Designing a minibinder against a bacterial sorting-domain protein, mutation by mutation

Our target is a secretion system C-terminal sorting domain-containing protein from Bacteria, and the chain we work with may be only one domain of it.

The target's sequence: MGQERIVIAAGADALTSGNKLLPQEFSMSEAYPNPFNSTTTLSVTLPHAAELNIRVFNIAGQQIAELADGTFGSGNHKITFDAAGLGSGLYFVRATVSEQPSQVQKVMLVR

The 75-residue minibinder we start from: SSDEEIYELLNPILDILFYYIMEREGGSRSKESVIDYLRNVYSLLEELKEKASDELKEIFEIMLKSVKDAIEELQ

The predicted pose of the binder on its target:
């Protein structure tokens, strides 16, 4: 699992290489535990205050949870996914910050 | 170790699966295209499960059910 979005400027094309604004990245930790049986926790680190949205999707693409939505300050934010009422399976956690590319990770619920 | 090789094959498939599903949400892929991809993923998971350790087979069963349920939901 790698970090998407890190852009190393290779001379003149950094701004034209598809980087959003700047290499001002948010980071998202791997959820722990994973697999999990009831709850799992991840961290999002924001270099600046930003709109943060975190949603969880099943394999059919249906949103099954929203873990964060709104303006968050700079710093580290712990986000917990409580899977009460969900069945065992694969889920995708998508974090979207303002004008930056989304970051996605997969988590496995095993009851 | 065969489980490690299985993970190396599995991880890219799951990463691509998310983008296929989200591109359908954005309208760039048809429902039928996503279902066809999911059927291919199902077949591949079955093949990998046969090579997996007993412990990992249980995880594959959960994944297979999730994929099958998704196909049924999209139909």
């Amino acid at each position: 699992m790698g970090q998407e979005r890190i852009v190393i400027a290779a001379g003149a094309d950094a701004l034209t290489s598809g980087n959003k604004l700047l290499p001002q990245e948010f980071s998202m930790s791997e959820a722990y535990p994973n697999p999990f049986n009831s709850t799992t926790t991840l961290s999002v680190t924001l270099p600046h205050a930003a709109e943060l949205n975190i949603r969880v999707f099943n394999i059919a693409g249906q949103q099954i949870a929203e873990l964060a939505d709104g303006t968050f300050g700079s710093g580290n934010h712990k986000i917990t996914f409580d899977a009460a009422g969900l069945g065992s399976g694969l889920y995708f956690v998508r974090a979207t910050v303002s004008e930056q590319p989304s970051q996605v990770q997969k988590v496995m619920l095993v009851r | 170790s065969s489980d490690e090789e299985i993970y190396e094959l599995l991880n890219p498939i799951l990463d691509i699966l998310f983008y296929y599903i989200m591109e359908r949400e954005g309208g760039s892929r048809s429902k039928e295209s996503v279902i066809d991809y999911l059927r291919n993923v199902y077949s591949l998971l079955e093949e990998l499960k046969e090579k997996a350790s007993d412990e990992l087979k249980e995880i594959f069963e959960i994944m297979l059910k999730s994929v099958k349920d998704a196909i049924e939901e999209l139909q």

Every structure and every outcome I describe is a computed prediction of interface quality, with no experiment behind it.

The first candidate carries F18I + I62V. In the starting binder, F18 on helix 1 packs against the target's F92, R94 and V104, while I62 on helix 3 sits against S88, G89 and V110. What happens to predicted binding with F18I + I62V is that it goes down. I18 keeps F92 and V104 but loses R94; V62 swaps V110 for M108, and the whole pose shifts. Both new side chains are smaller, so they probably fill the surface less well, though we can't say which one matters more. The start remains the running best.

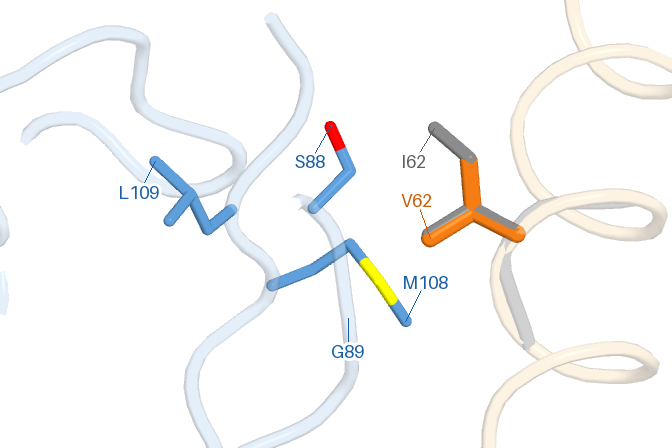
Close-up of I62V, the old side chain gray and the new one orange, beside the target's S88, G89, M108 and L109 in blue. Dashes in these pictures mark polar contacts in a single prediction; some don't hold up in repeat predictions, and the text doesn't count them.

Next, L14Q + I21H + E25H, all on helix 1. L14 packs on the target's L90 and K106, I21 packs on I59, and E25 only grazes G61. In the L14Q + I21H + E25H variant, predicted recognition of the target is far poorer than in the running best. The model finds no placement it trusts, so there are no new contacts to read. Two greasy contacts have become polar, which likely hurts, but the three mutations can't be separated. None is kept.

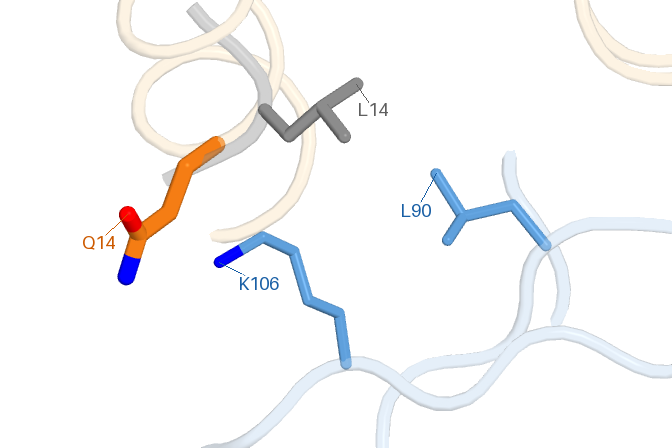
Close-up of L14Q, with the target's L90 and K106.

Now F18V + M22E + A70F. F18 we've met; M22, one turn further along helix 1, packs on the target's F57, and A70 on helix 3 packs on I59 and A60. Putting F18V + M22E + A70F in the binder is predicted to weaken binding to the target severely. Again there is no reliable pose. A charge facing F57, less bulk at 18 and more bulk at 70 are all plausible causes, and this candidate doesn't tell them apart. We stay with the start.

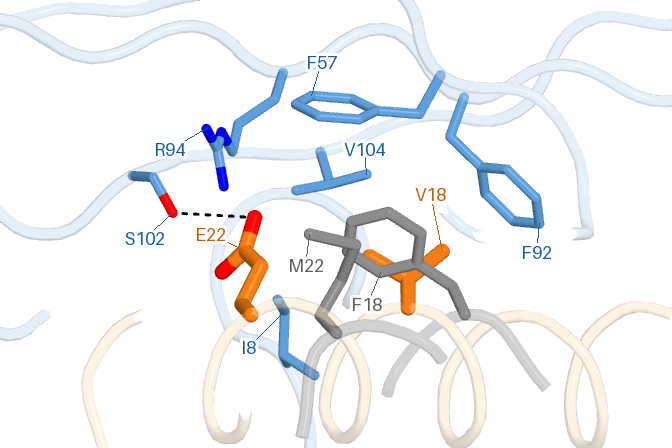
Close-up of F18V and M22E, with the target's I8, F57, F92, R94, S102 and V104.

Here is a single mutation, I21M. I21 packs on the target's I59. With I21M, predicted binding comes out weaker than for the running best. The drop is plain rather than drastic, and the pose is too uncertain to show what M21 touches. Methionine is just as greasy but longer and more flexible, so the trouble may be one of shape. The running best is unchanged.

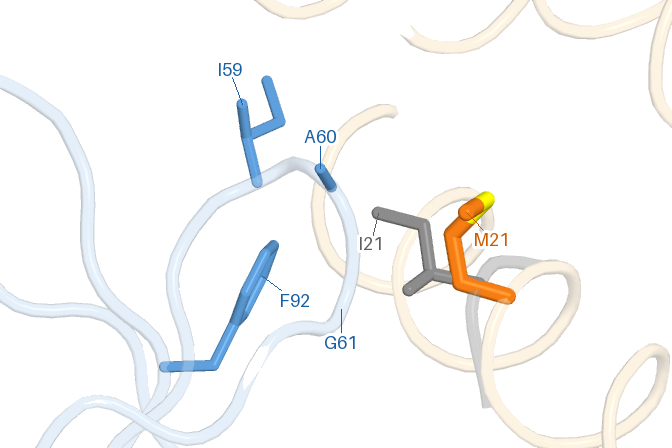
Close-up of I21M, with the target's I59, A60, G61 and F92.

Another single mutation, D15A. On helix 1, D15 forms a salt bridge with the target's K106. What happens to predicted binding with D15A is that it goes down, and a long way. No dependable pose remains. Alanine can't pair with a lysine, and since nothing else was changed, the loss traces to this position. D15 stays.

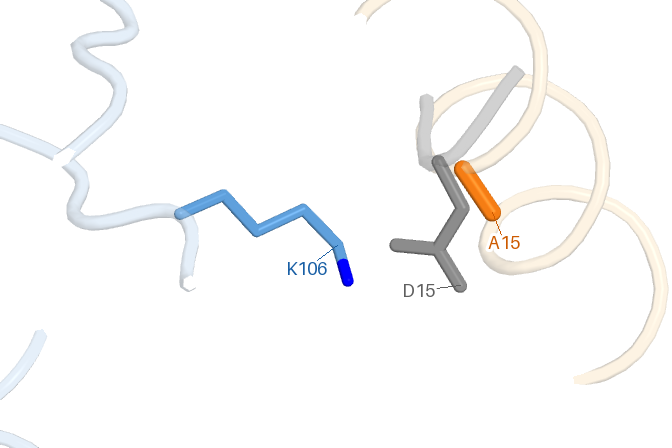
Close-up of D15A, with the target's K106.

The next candidate combines D15E + I21K + E73D. D15 holds K106, I21 covers I59, and E73 on helix 3 packs on the target's A60 and Q62 and hydrogen-bonds to Q62. In the D15E + I21K + E73D variant, recognition of the target is predicted to be far poorer than in the running best. The pose can't be trusted, so the contacts tell us nothing. Putting a charged lysine where isoleucine met I59 is a likely problem, but the other two changes may contribute. All three are dropped.

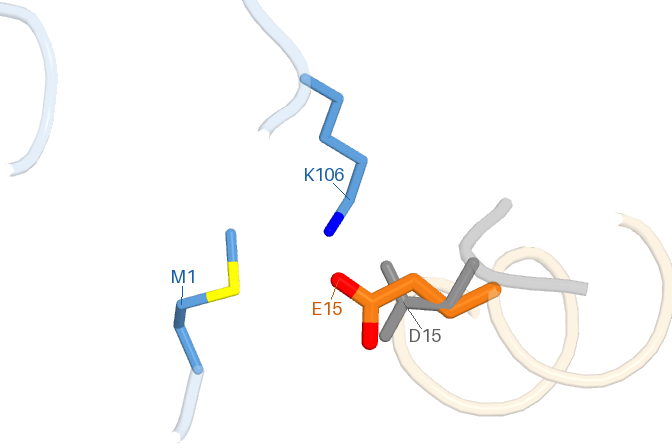
Close-up of D15E, with the target's M1 and K106.

Now L74I, near the end of helix 3, where L74 just brushes the target's A60. Making the L74I change in the binder is predicted to strengthen binding to the target. The pose shifts, and I74 now packs properly on A60. The two side chains are equal in size and greasiness, so the gain probably comes from the different shape. L74I is carried forward into the new running best.

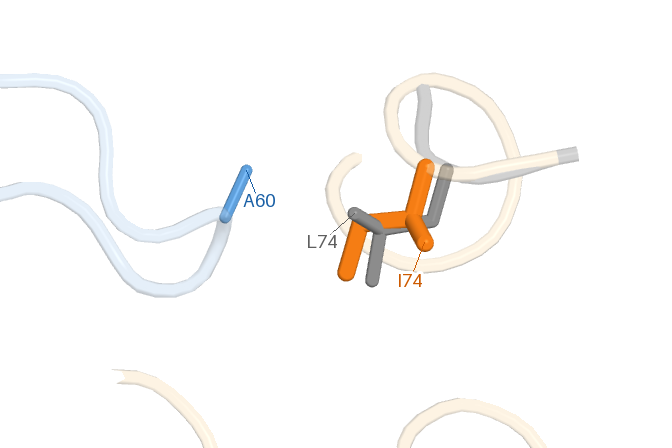
Close-up of L74I, with the target's A60.

On to Y37Q + E47W + S66W. Y37 on helix 2 has no steady contact with the target, E47 on the same helix forms a salt bridge with the target's R5, and the side chain of S66 on helix 3 hydrogen-bonds to the backbone of L90. With Y37Q + E47W + S66W, predicted binding comes out far weaker than for the running best. No confident placement survives. Tryptophan gives up the charge at 47 and adds great bulk at 66; either could be to blame. The running best stands.

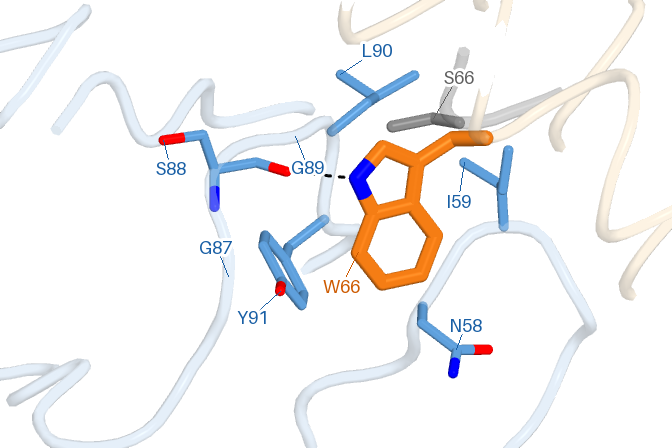
Close-up of S66W, with the target's N58, I59, G87, S88, G89, L90 and Y91.

The next candidate is D15L + Y20L. D15 is the partner of K106, and Y20 has no steady target contact. What happens to predicted binding with D15L + Y20L is that it drops sharply. This time we can see a pose, and it has shifted: L15 merely grazes the target's V104, L20 touches nothing steadily, and L17, E73 and I74 lose contacts with F92, Q62 and A60 respectively. A greasy leucine can't replace the salt bridge, which fits what D15A showed. Neither mutation is kept.

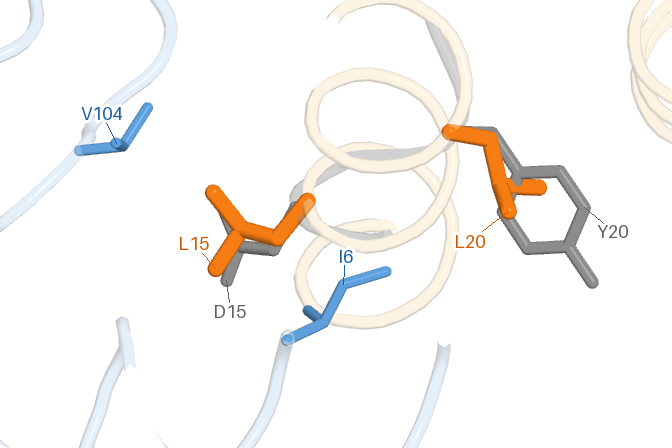
Close-up of D15L and Y20L, with the target's I6 and V104.

Now E25A alone. E25, late in helix 1, only skims the target's G61. In the E25A variant, recognition of the target is predicted to be improved over the running best. A25 makes no steady contact, but the pose shifts and I21 now packs on G61, while S66 loses its hydrogen bond to L90's backbone. Perhaps a small, uncharged residue lets the greasy neighbor settle closer. E25A joins L74I in the running best.

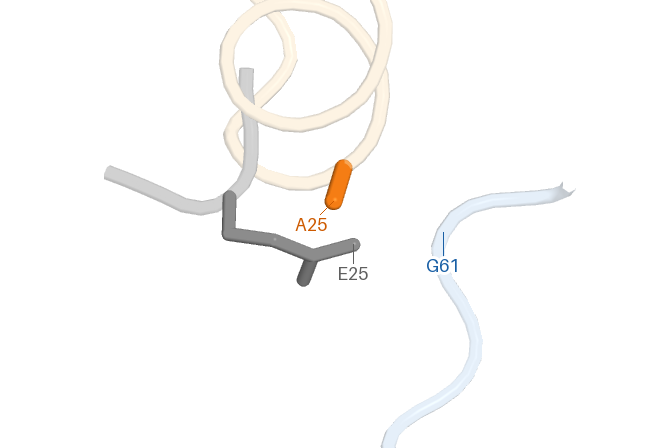
Close-up of E25A, with the target's G61.

Next, S66Q. In the current pose, S66 lies loosely near the target's I59, S88, G89 and L90. Introducing S66Q in the binder is predicted to leave binding to the target about as it is. Yet Q66 packs on I59, G89 and L90, its side chain hydrogen-bonds to L90's backbone, and L17 and V67 both gain I59. The longer polar side chain reaches more, but the added contacts bring no predicted benefit, and they don't explain why. S66 is retained.

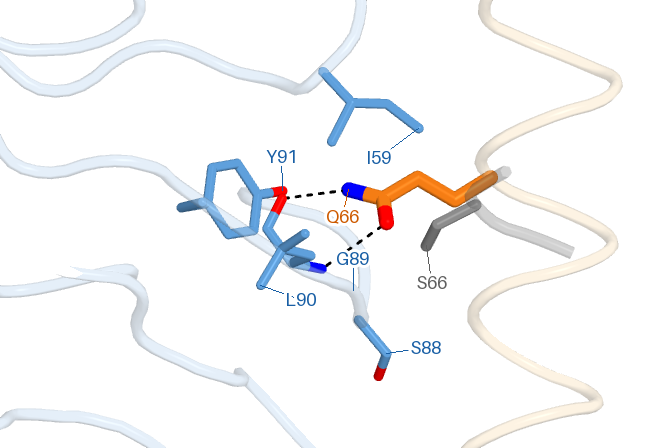
Close-up of S66Q, with the target's I59, S88, G89, L90 and Y91.

The next candidate has Y19A + I21V + E73Y. Y19 has no steady target contact; I21 now packs on I59, G61 and F92; E73 packs on A60 and hydrogen-bonds to Q62. With Y19A + I21V + E73Y, predicted binding comes out stronger than for the running best. V21 packs on A60 and G61, Y73 packs on A60 and Q62 and keeps the hydrogen bond, and L17 and S66 both gain I59. Tyrosine offers a broad ring as well as a polar group, which may suit position 73, though the credit can't be divided. All three are carried forward.

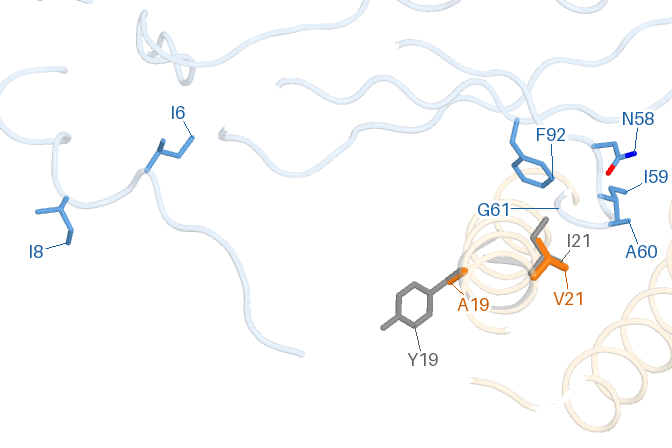
Close-up of I21V and Y19A, with the target's I6, I8, N58, I59, A60, G61 and F92.

Now G26D + S66G. G26, at the end of helix 1, has no steady target contact, and S66 packs on the target's I59. What happens to predicted binding with G26D + S66G is that it goes up. D26 still touches nothing steadily and G66 barely meets I59, though V67 now packs there. Those contacts alone don't explain the gain, and we can't assign it to either mutation. Both enter the running best.

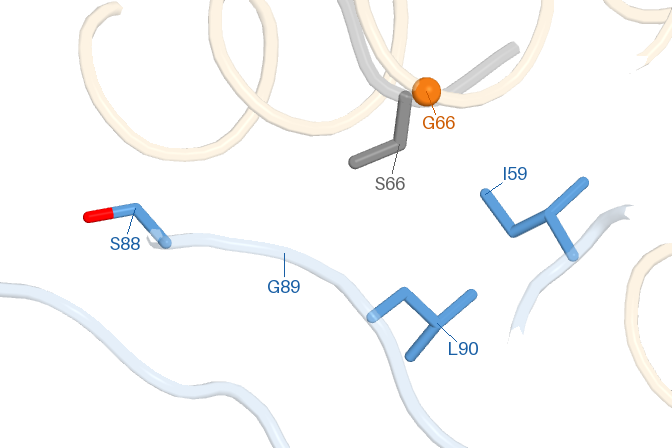
Close-up of S66G, with the target's I59, S88, G89 and L90.

Next, F18M + I35V. F18 now packs on the target's F57, F92 and V104; I35 on helix 2 has no steady contact. In the F18M + I35V variant, recognition of the target is predicted to be about equal to that of the running best. M18 holds F92 and V104 and adds Q105 and K106. Elsewhere V21 and M22 gain contacts, while N11 loses its hydrogen bond to K106 and L14 loses L90. Methionine is long and greasy enough to cover much the same ground. The running best keeps F18 and I35.

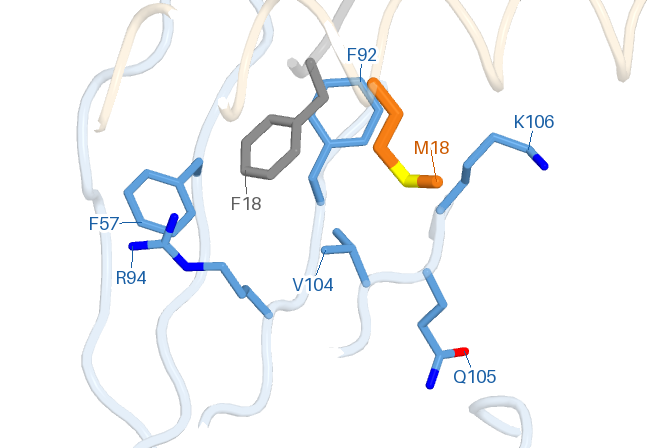
Close-up of F18M, with the target's F57, F92, R94, V104, Q105 and K106.

Back to position 15 with D15N, where D15 still bridges to K106. Placing D15N in the binder is predicted to leave binding to the target about as it is. N15 trades the salt bridge for a hydrogen bond to K106. A polar side chain of the same size seems able to stand in, even without the charge. D15 stays in the running best.

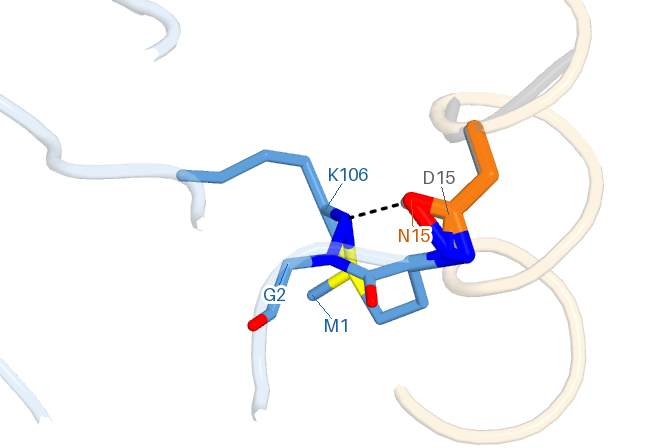
Close-up of D15N, with the target's M1, G2 and K106.

Now R24F on helix 1, where R24 only brushes the target's A60. With R24F, predicted binding comes out about equal to the running best. F24 makes no steady contact, though M22 gains G61. A residue that contributes so little at the surface can probably change without much consequence. R24 is kept.

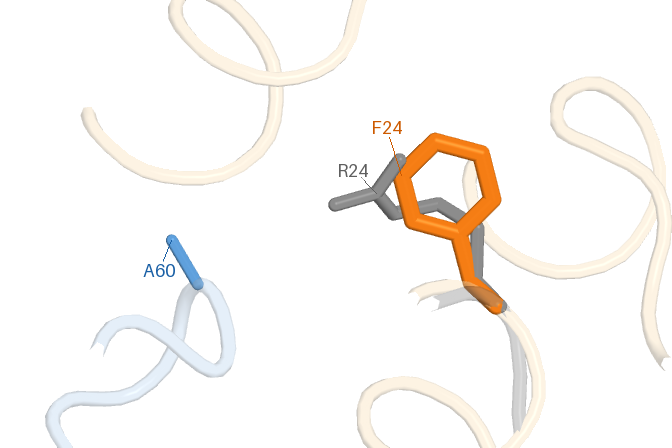
Close-up of R24F, with the target's A60.

Then E8R + L38M + E58D. E8 on helix 1 has no steady contact, L38 on helix 2 skims the target's I59, and E58 on helix 3 skims V110. What happens to predicted binding with E8R + L38M + E58D is that it stays about put. R8 and D58 touch nothing steadily and M38 still only skims I59. The pose shifts: M22 gains G61, while L17 loses I59 and F92 and V21 loses A60. All three sites sit at the margins, which may be why so little changes. None is adopted.

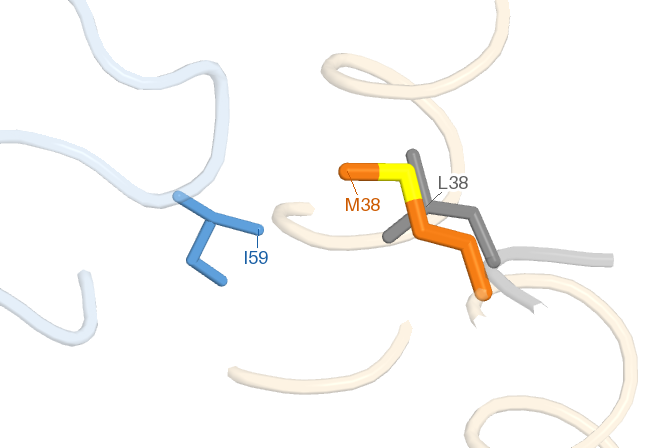
Close-up of L38M, with the target's I59.

That leaves the candidate with Y19A, I21V, E25A, G26D, S66G, E73Y and L74I as the overall best, predicted to bind far better than the start.

The final binder's sequence: SSDEEIYELLNPILDILFAYVMERADGSRSKESVIDYLRNVYSLLEELKEKASDELKEIFEIMLKGVKDAIEYIQ

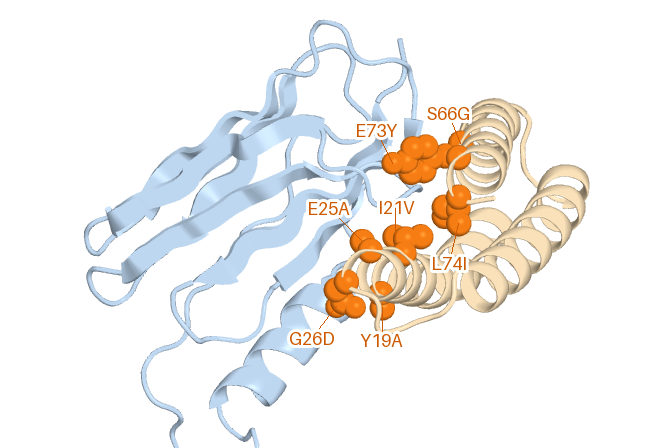
The whole final complex, target pale blue and binder pale orange, with the side chains that differ from the start shown as orange spheres.

So what does this target want, as far as the predictions go? On helix 1, they favor a short polar side chain at 15 to meet K106: aspartate or asparagine, not alanine. Leucine and glutamate there also came with large losses, but in company. L14 and L17 supply greasy contact with L90, I59 and F92. Position 18 favors a large greasy side chain, phenylalanine or methionine; valine and isoleucine appeared only in weaker combinations. At 21, keep a compact branched residue, isoleucine or valine, and avoid methionine; histidine and lysine look risky. M22 covers F57, where a negative charge is suspect.

On helix 3, I59, I62 and M63 meet M108 and the S88–G89 stretch, and V67 and A70 lie against I59. Keep these greasy, and be wary of bulk at 70. Position 66 tolerates serine or glutamine, and glycine came with a gain; tryptophan is a doubtful choice. Tyrosine at 73 looks promising against A60 and Q62, and isoleucine at 74 is favored over leucine. At 25, alanine is favored over glutamate. Above all, the predictions favor guarding the K106 contact and the greasy surface around it before adding anything new at the edges.